# Changing a nanobody against a CRP-like cAMP-binding protein

The target is a CRP-like cAMP-binding protein from Bacteroidales, possibly a single domain of it: MKLKKESPAGQQGQEDHHKDKRIRLQKQALFAFFIDNHSTTYHAAEATGITRPNCTRLIRQLEDDGLIERTHQGICPISKENKVWYFKVKGGR

The starting design is a 118-residue nanobody: QVQLQESGGGLVQAGGSLRLSCAASGTVSSINYTGWYRQAPGKERELVAGISSSSLTGYADSVKSRFTISRDNAKNTVYLQMNSLKPEDTAVYYCAAFSKGYPPQEYWGQGTQVTVSS

The site combines a helical stretch of the target, from Arg24 to Asp36, with the segment from Leu62 to Leu67 and the tail from Val89 onward. Hydrophobic Phe31, Ile35 and Leu67 lie among charged residues such as Arg24, Asp65 and Lys90. The nanobody approaches with its three CDR loops and part of its framework. Numbering is sequential along each chain, with no antibody scheme applied.

All structures and outcomes here are computed predictions, untested by experiment. Each variant is built on the working design, the best so far, and compared with it.

## Asn32His and Gly50Gln

In the binder's CDR1, Asn32 hydrogen bonds to the backbone of target Asp65, while Gly50 in CDR2 only grazes target Phe31. Changing them to histidine and glutamine is predicted to be strongly deleterious. No reliable binding pose emerges. A lost hydrogen bond or crowding near Phe31 could be responsible, but the pair cannot separate these explanations.

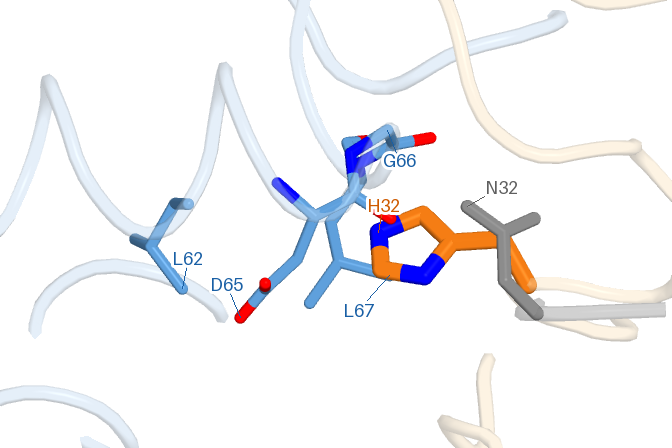
Asn32His laid onto the earlier pose near target Asp65, Gly66 and Leu67, with the old side chain gray, the new one orange and target residues blue. In every panel, a dashed line is a polar contact in that particular model; some don't hold up in repeat predictions, and the text doesn't count them.

## Ser30Gly and Ser55Gly

Binder Ser30 in CDR1 has no stable contact, and Ser55 in CDR2 makes a backbone hydrogen bond to target Arg24. With glycine at both, predicted affinity is about the same. The Arg24 bond disappears and small packing gains and losses occur elsewhere. Neither serine seems essential, and the working design stays.

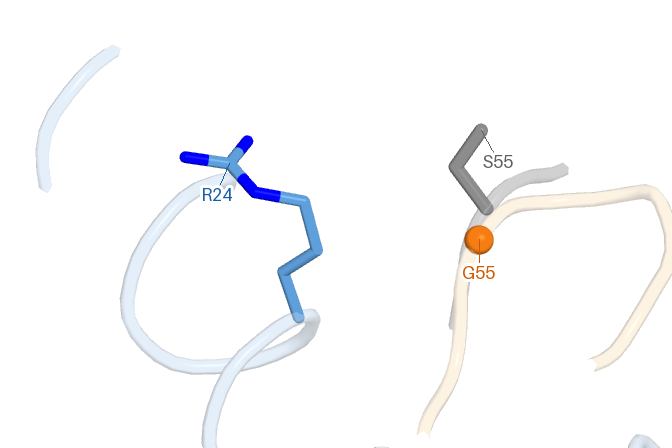
Ser55Gly beside target Arg24.

## Asn32Arg and Thr57Ile

This variant replaces binder Asn32, with its bond to target Asp65, and CDR2's Thr57, which bonds to target Gln28 through both backbone and side chain. The pair is predicted to be neutral and is not kept. Arg32 rests against Asp65 without forming a salt bridge, and Ile57 retains the backbone bond. The lost side-chain bonds are apparently dispensable or compensated.

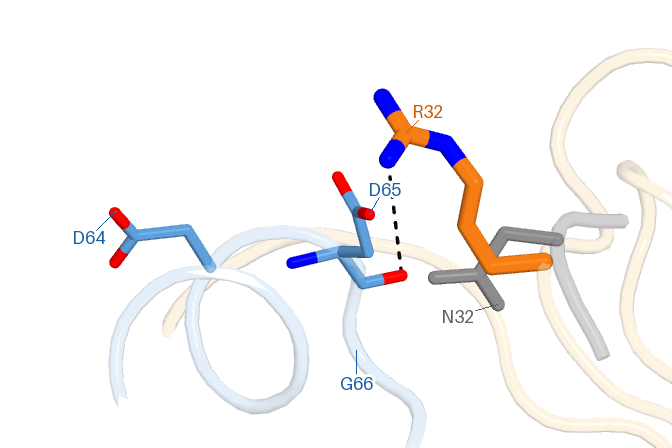
Asn32Arg near target Asp64, Asp65 and Gly66.

## Leu56Phe and Phe98Met

The binder's Leu56 in CDR2 lies against target Arg24 and Lys27, and Phe98 in CDR3 against target Lys90 and Gly91. With phenylalanine at 56 and methionine at 98, predicted affinity is much lower. The complex has no dependable pose. Flexible methionine may be a poor substitute for a flat ring, though either change could be at fault.

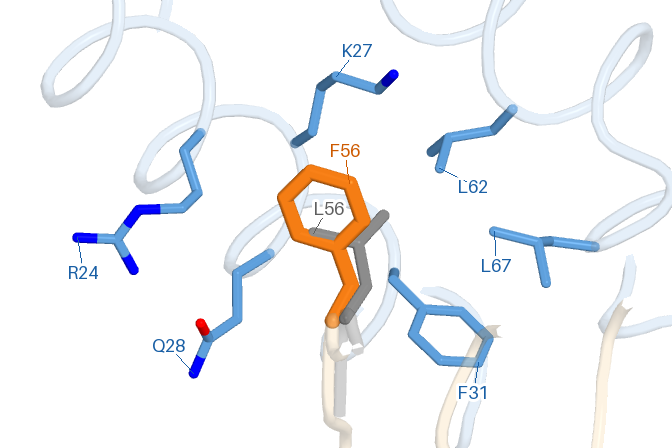
Leu56Phe among target Arg24, Lys27, Gln28, Phe31 and Leu62.

## Ser52Pro and Tyr59Ser

Both positions are in the binder's CDR2, where Ser52 packs against target Leu67 and Tyr59 skims target Ala32, Ile35 and Asp36. These changes are predicted to be strongly deleterious, and the binder's placement becomes uncertain. Proline could distort the loop, or losing the tyrosine ring could remove support for it.

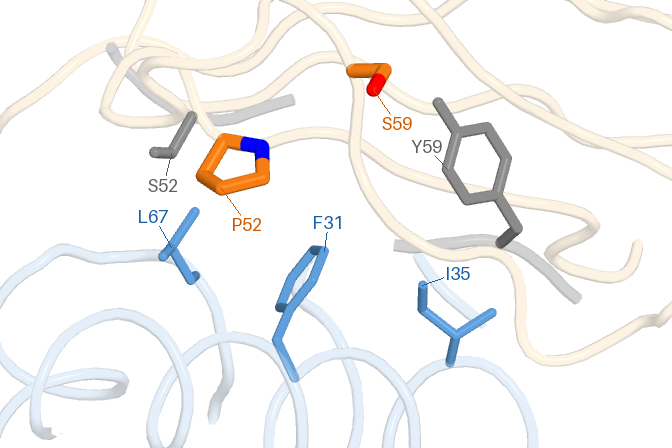
Ser52Pro and Tyr59Ser near target Phe31, Ile35 and Leu67.

## Ser54Asp and Leu56Phe

Binder Ser54 in CDR2 makes a backbone hydrogen bond to target Arg24, and Leu56 touches Arg24 and Lys27. With aspartate and phenylalanine in their places, predicted affinity is much higher, and this becomes the working design.

Phe56 keeps leucine's contacts and also reaches target Gln28, Phe31 and Leu62. Its ring probably fills a hollow lined by hydrophobic groups and the hydrocarbon stems of polar side chains. Asp54 keeps the backbone bond and may suit the positive Arg24, although it also sits near the target's negative Asp65. Neither change is isolated, but Met98 now looks the likelier problem in the earlier Phe56 variant.

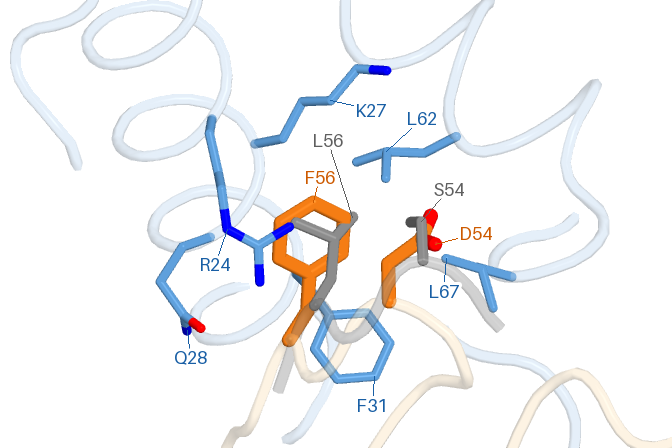
Leu56Phe and Ser54Asp with target Arg24, Lys27, Gln28, Phe31, Leu62 and Leu67.

## Ser55Gln and Gly58Met

Binder Ser55 now only brushes target Arg24 and Gln28, and Gly58, also in CDR2, sits at the edge of contact with target Phe31, Ala32 and Ile35. Enlarging both is predicted to be strongly deleterious. No convincing pose results. Glycine may be what lets the binder lie close to this helix, leaving no room for methionine.

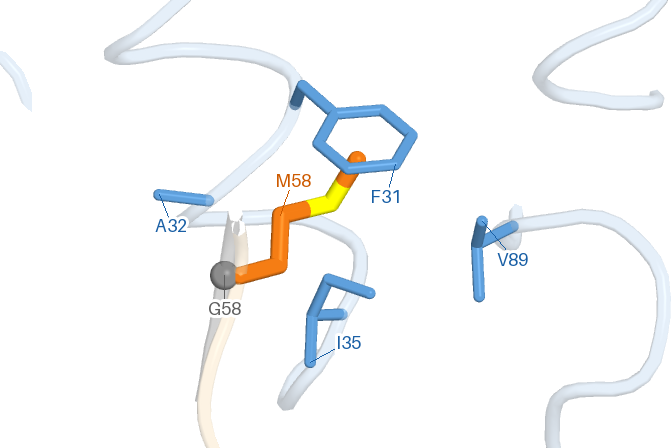
Gly58Met laid onto the earlier pose beside target Phe31, Ala32 and Ile35.

## Gly58Ile and Phe98Gln

Here binder Gly58, facing the same helix, becomes isoleucine, and Phe98, resting on target Gly91, becomes glutamine. Predicted affinity is far lower, again without a trustworthy pose. A branched side chain could crowd the helix, and polar glutamine cannot reproduce the packing of a ring. Either might explain the result.

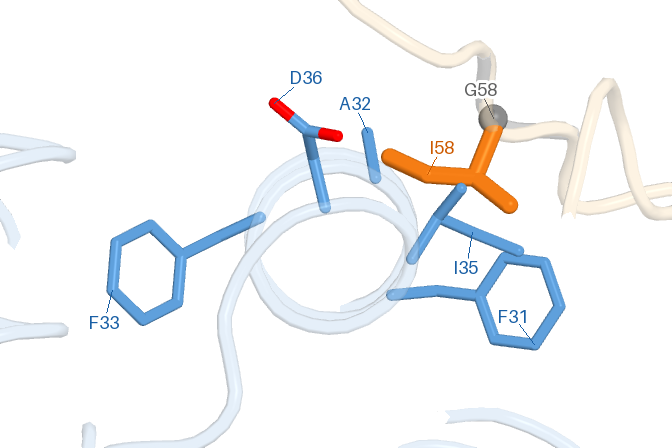
Gly58Ile laid onto the earlier pose near target Phe31, Ala32, Ile35 and Asp36.

## Ser55Asn and Phe98Ile

This pair alters binder Ser55, in light contact with target Arg24 and Gln28, and Phe98, which covers target Gly91. It is predicted to be strongly deleterious. Asn55 makes the same faint contacts as serine, but Ile98 leaves Gly91 and hardly reaches Lys90. Binder Lys100 also loses its packing against target Asp65. That points toward weakened CDR3 contacts, without clearing Asn55.

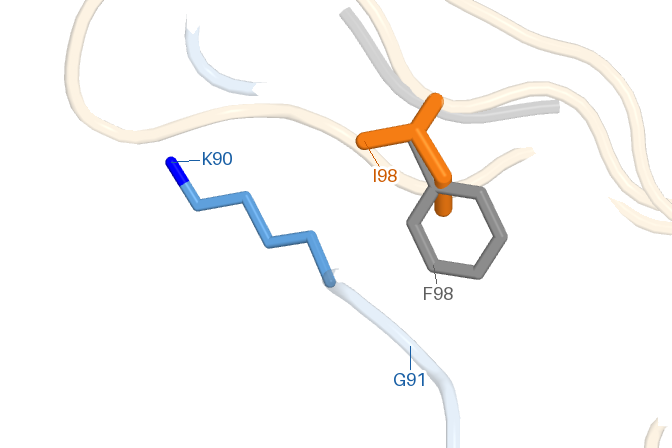
Phe98Ile beside target Lys90 and Gly91.

## Tyr33Leu and Tyr59Phe

The binder's Tyr33 in CDR1 packs against target Phe31, Val89 and Lys90, while Tyr59 lightly touches Ile35 and Asp36. Leucine and phenylalanine at these positions are predicted to be beneficial, and both are carried forward.

Leu33 keeps Phe31 and Lys90 and trades Val89 for Leu67, while framework Tyr37 regains a hydrogen bond to the Lys90 backbone. Phe59 remains peripheral. A compact nonpolar side chain at 33 plausibly fits this hydrophobic patch better, though the gain belongs to the pair.

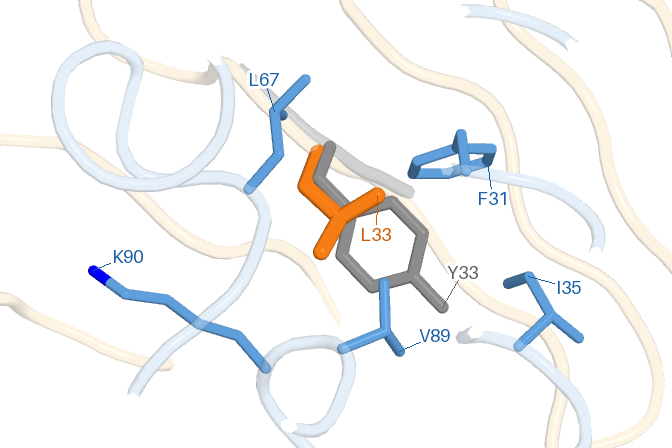
Tyr33Leu among target Phe31, Leu67, Val89 and Lys90.

## Ile51Leu and Ser52Tyr

In CDR2, binder Ile51 just reaches target Phe31 and Ser52 sits against target Leu67. With leucine and tyrosine there, predicted affinity is much lower. Tyr52 touches Asp65 as well as Leu67, but the pose shifts and Leu51 has no lasting contact. Binder Leu33 loses Lys90, and Asp54 loses its bond to Arg24. The large ring likely makes room for itself by displacing the binder.

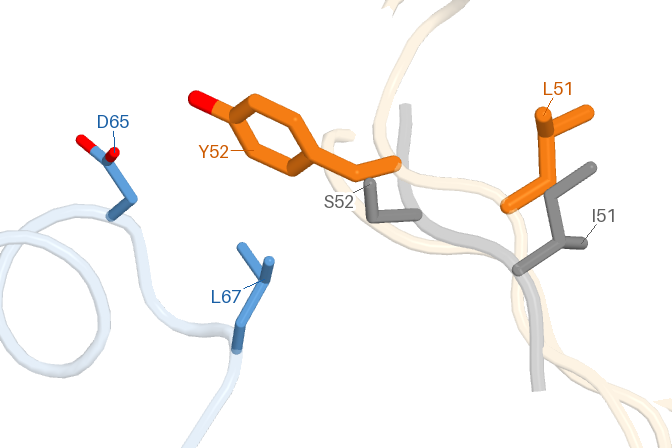
Ser52Tyr and Ile51Leu near target Asp65 and Leu67.

## Gly50Gln and Glu106Asp

Binder Gly50 is in slight contact with target Phe31 and Ile35, and Glu106 in CDR3 has no persistent partner. After these changes predicted affinity is higher, giving a new working design.

Gln50 packs against Phe31 and Ile35 and hydrogen bonds to the target's Lys90 backbone, while binder Tyr37 loses its bond there. Glutamine seems suited to a gap with nonpolar walls and an exposed backbone group. Asp106 forms a salt bridge with Lys90. The earlier loss with Gln50 may therefore reflect its His32 partner, or the different surrounding residues.

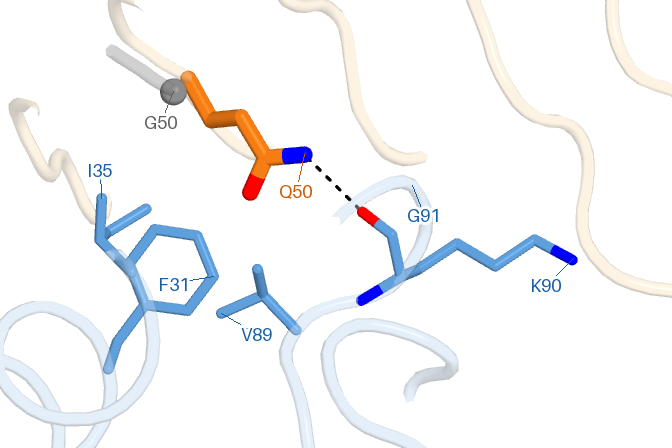
Gly50Gln among target Phe31, Ile35, Val89 and Lys90.

## Lys100His and Asp106Glu

In CDR3, binder Lys100 bonds to the backbone of target Asp64 and packs against Asp65, while Asp106 pairs with target Lys90. Histidine at 100 with glutamate restored at 106 is predicted to be neutral, so the working design stands. His100 keeps lysine's contacts and adds Gly66, but the salt bridge is gone. Unless histidine compensates, the bridge contributes little, hinting that Gln50 supplied most of the previous gain.

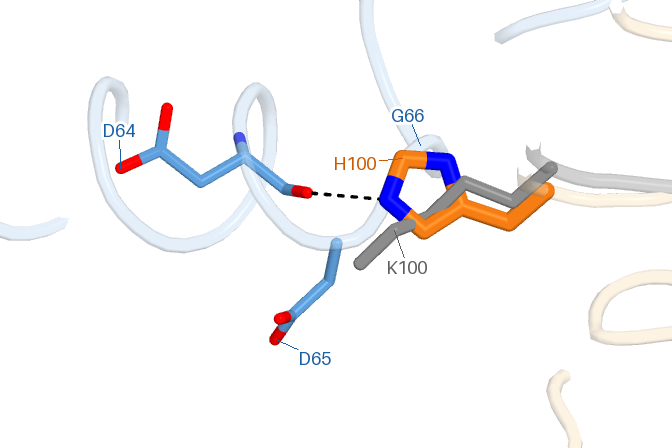
Lys100His beside target Asp64, Asp65 and Gly66.

## Asn32His and Gln50Tyr

Binder Asn32 bonds to the target's Asp65 backbone, and Gln50 spans target Phe31, Ile35 and Lys90. Putting aromatic rings at both is predicted to be strongly deleterious, with no well-defined pose. Tyrosine may be too bulky for the gap glutamine fills. His32 is also suspect, having appeared in both losing variants that alter this position, although arginine was tolerated.

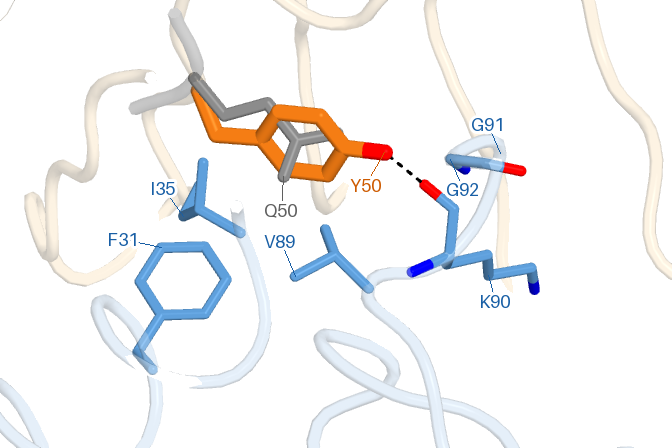
Gln50Tyr near target Phe31, Ile35, Val89 and Lys90.

## Leu33Tyr and Ser55Phe

The binder's Leu33 contacts target Phe31, Leu67 and Lys90, and Ser55 lies at the fringe of Arg24 and Gln28. Restoring tyrosine at 33 and adding phenylalanine at 55 leaves predicted affinity far lower and the pose unresolved. Tyr33 was accommodated earlier, so either Phe55 fits poorly or tyrosine now competes for space with Gln50.

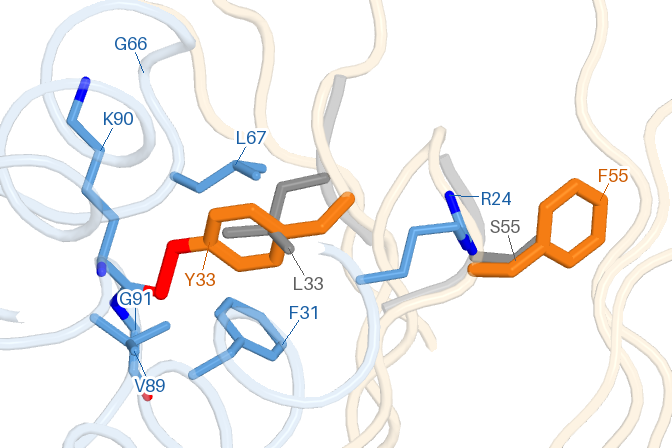
Leu33Tyr and Ser55Phe with target Arg24, Phe31, Leu67 and Lys90.

## Leu33His and Phe98Ile

Binder Leu33 sits on the target's Phe31 and Leu67 patch, and both it and Phe98 touch Lys90, with Phe98 also covering Gly91. This pair is predicted to be strongly deleterious. No reliable pose is found. Histidine brings polarity to a hydrophobic spot, and isoleucine again removes the ring at 98, so both may contribute.

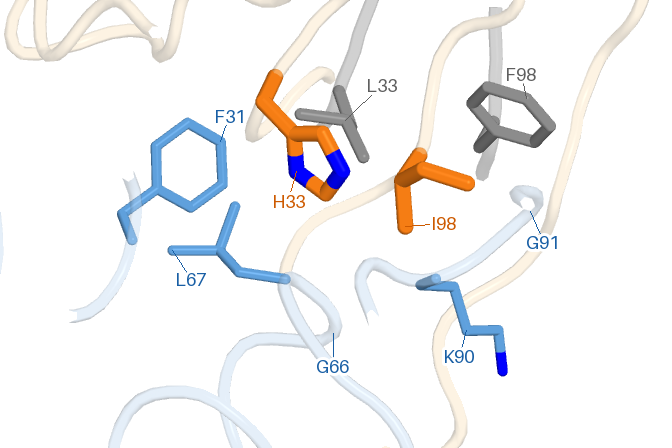
Leu33His and Phe98Ile near target Phe31, Leu67, Lys90 and Gly91.

## The final design

The best design overall carries Tyr33Leu, Gly50Gln, Ser54Asp, Leu56Phe, Tyr59Phe and Glu106Asp: QVQLQESGGGLVQAGGSLRLSCAASGTVSSINLTGWYRQAPGKERELVAQISSDSFTGFADSVKSRFTISRDNAKNTVYLQMNSLKPEDTAVYYCAAFSKGYPPQDYWGQGTQVTVSS

Its predicted affinity is much higher than that of the starting design, and its interface is modelled with confidence.

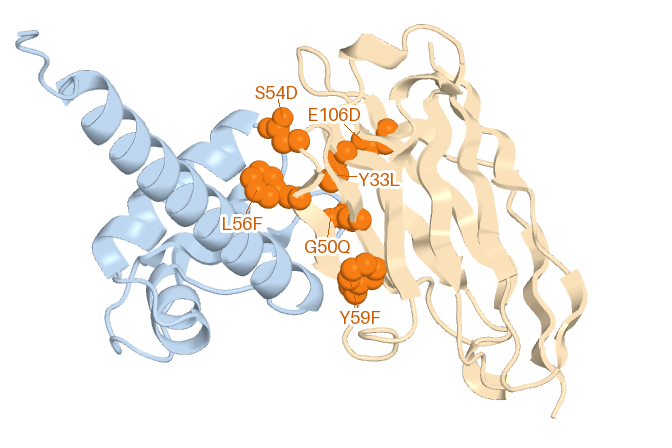
The final complex, with the target pale blue, the binder pale orange and side chains that differ from the start as orange spheres.

## What this target wants from a binder

The predictions favor close packing around target Phe31. On the binder, that means an aromatic ring at 56 reaching toward Leu62, a compact hydrophobic residue at 33 against Leu67, and glutamine at 50 linking Ile35 to the Lys90 backbone. They also favor keeping Phe98 against Lys90 and Gly91, since every variant replacing it fares much worse.

Polar contacts surround this core. The binder's backbone at 54 and 57 bonds to target Arg24 and Gln28, while Asn32 and Lys100 reach the backbone of Asp65 and Asp64. The framework adds Tyr37 on Gly91, Leu47 on Ile35 and a salt bridge from Glu44 to Arg93. Aspartate at 54 accompanies the largest predicted gain, while the salt bridge from 106 appears optional.

The predictions argue for small residues at binder positions 52, 55 and 58, and against proline at 52, histidine at 32 or 33 and tyrosine at 50. Because every change comes paired with another, these preferences remain inferences, firmest where several variants agree.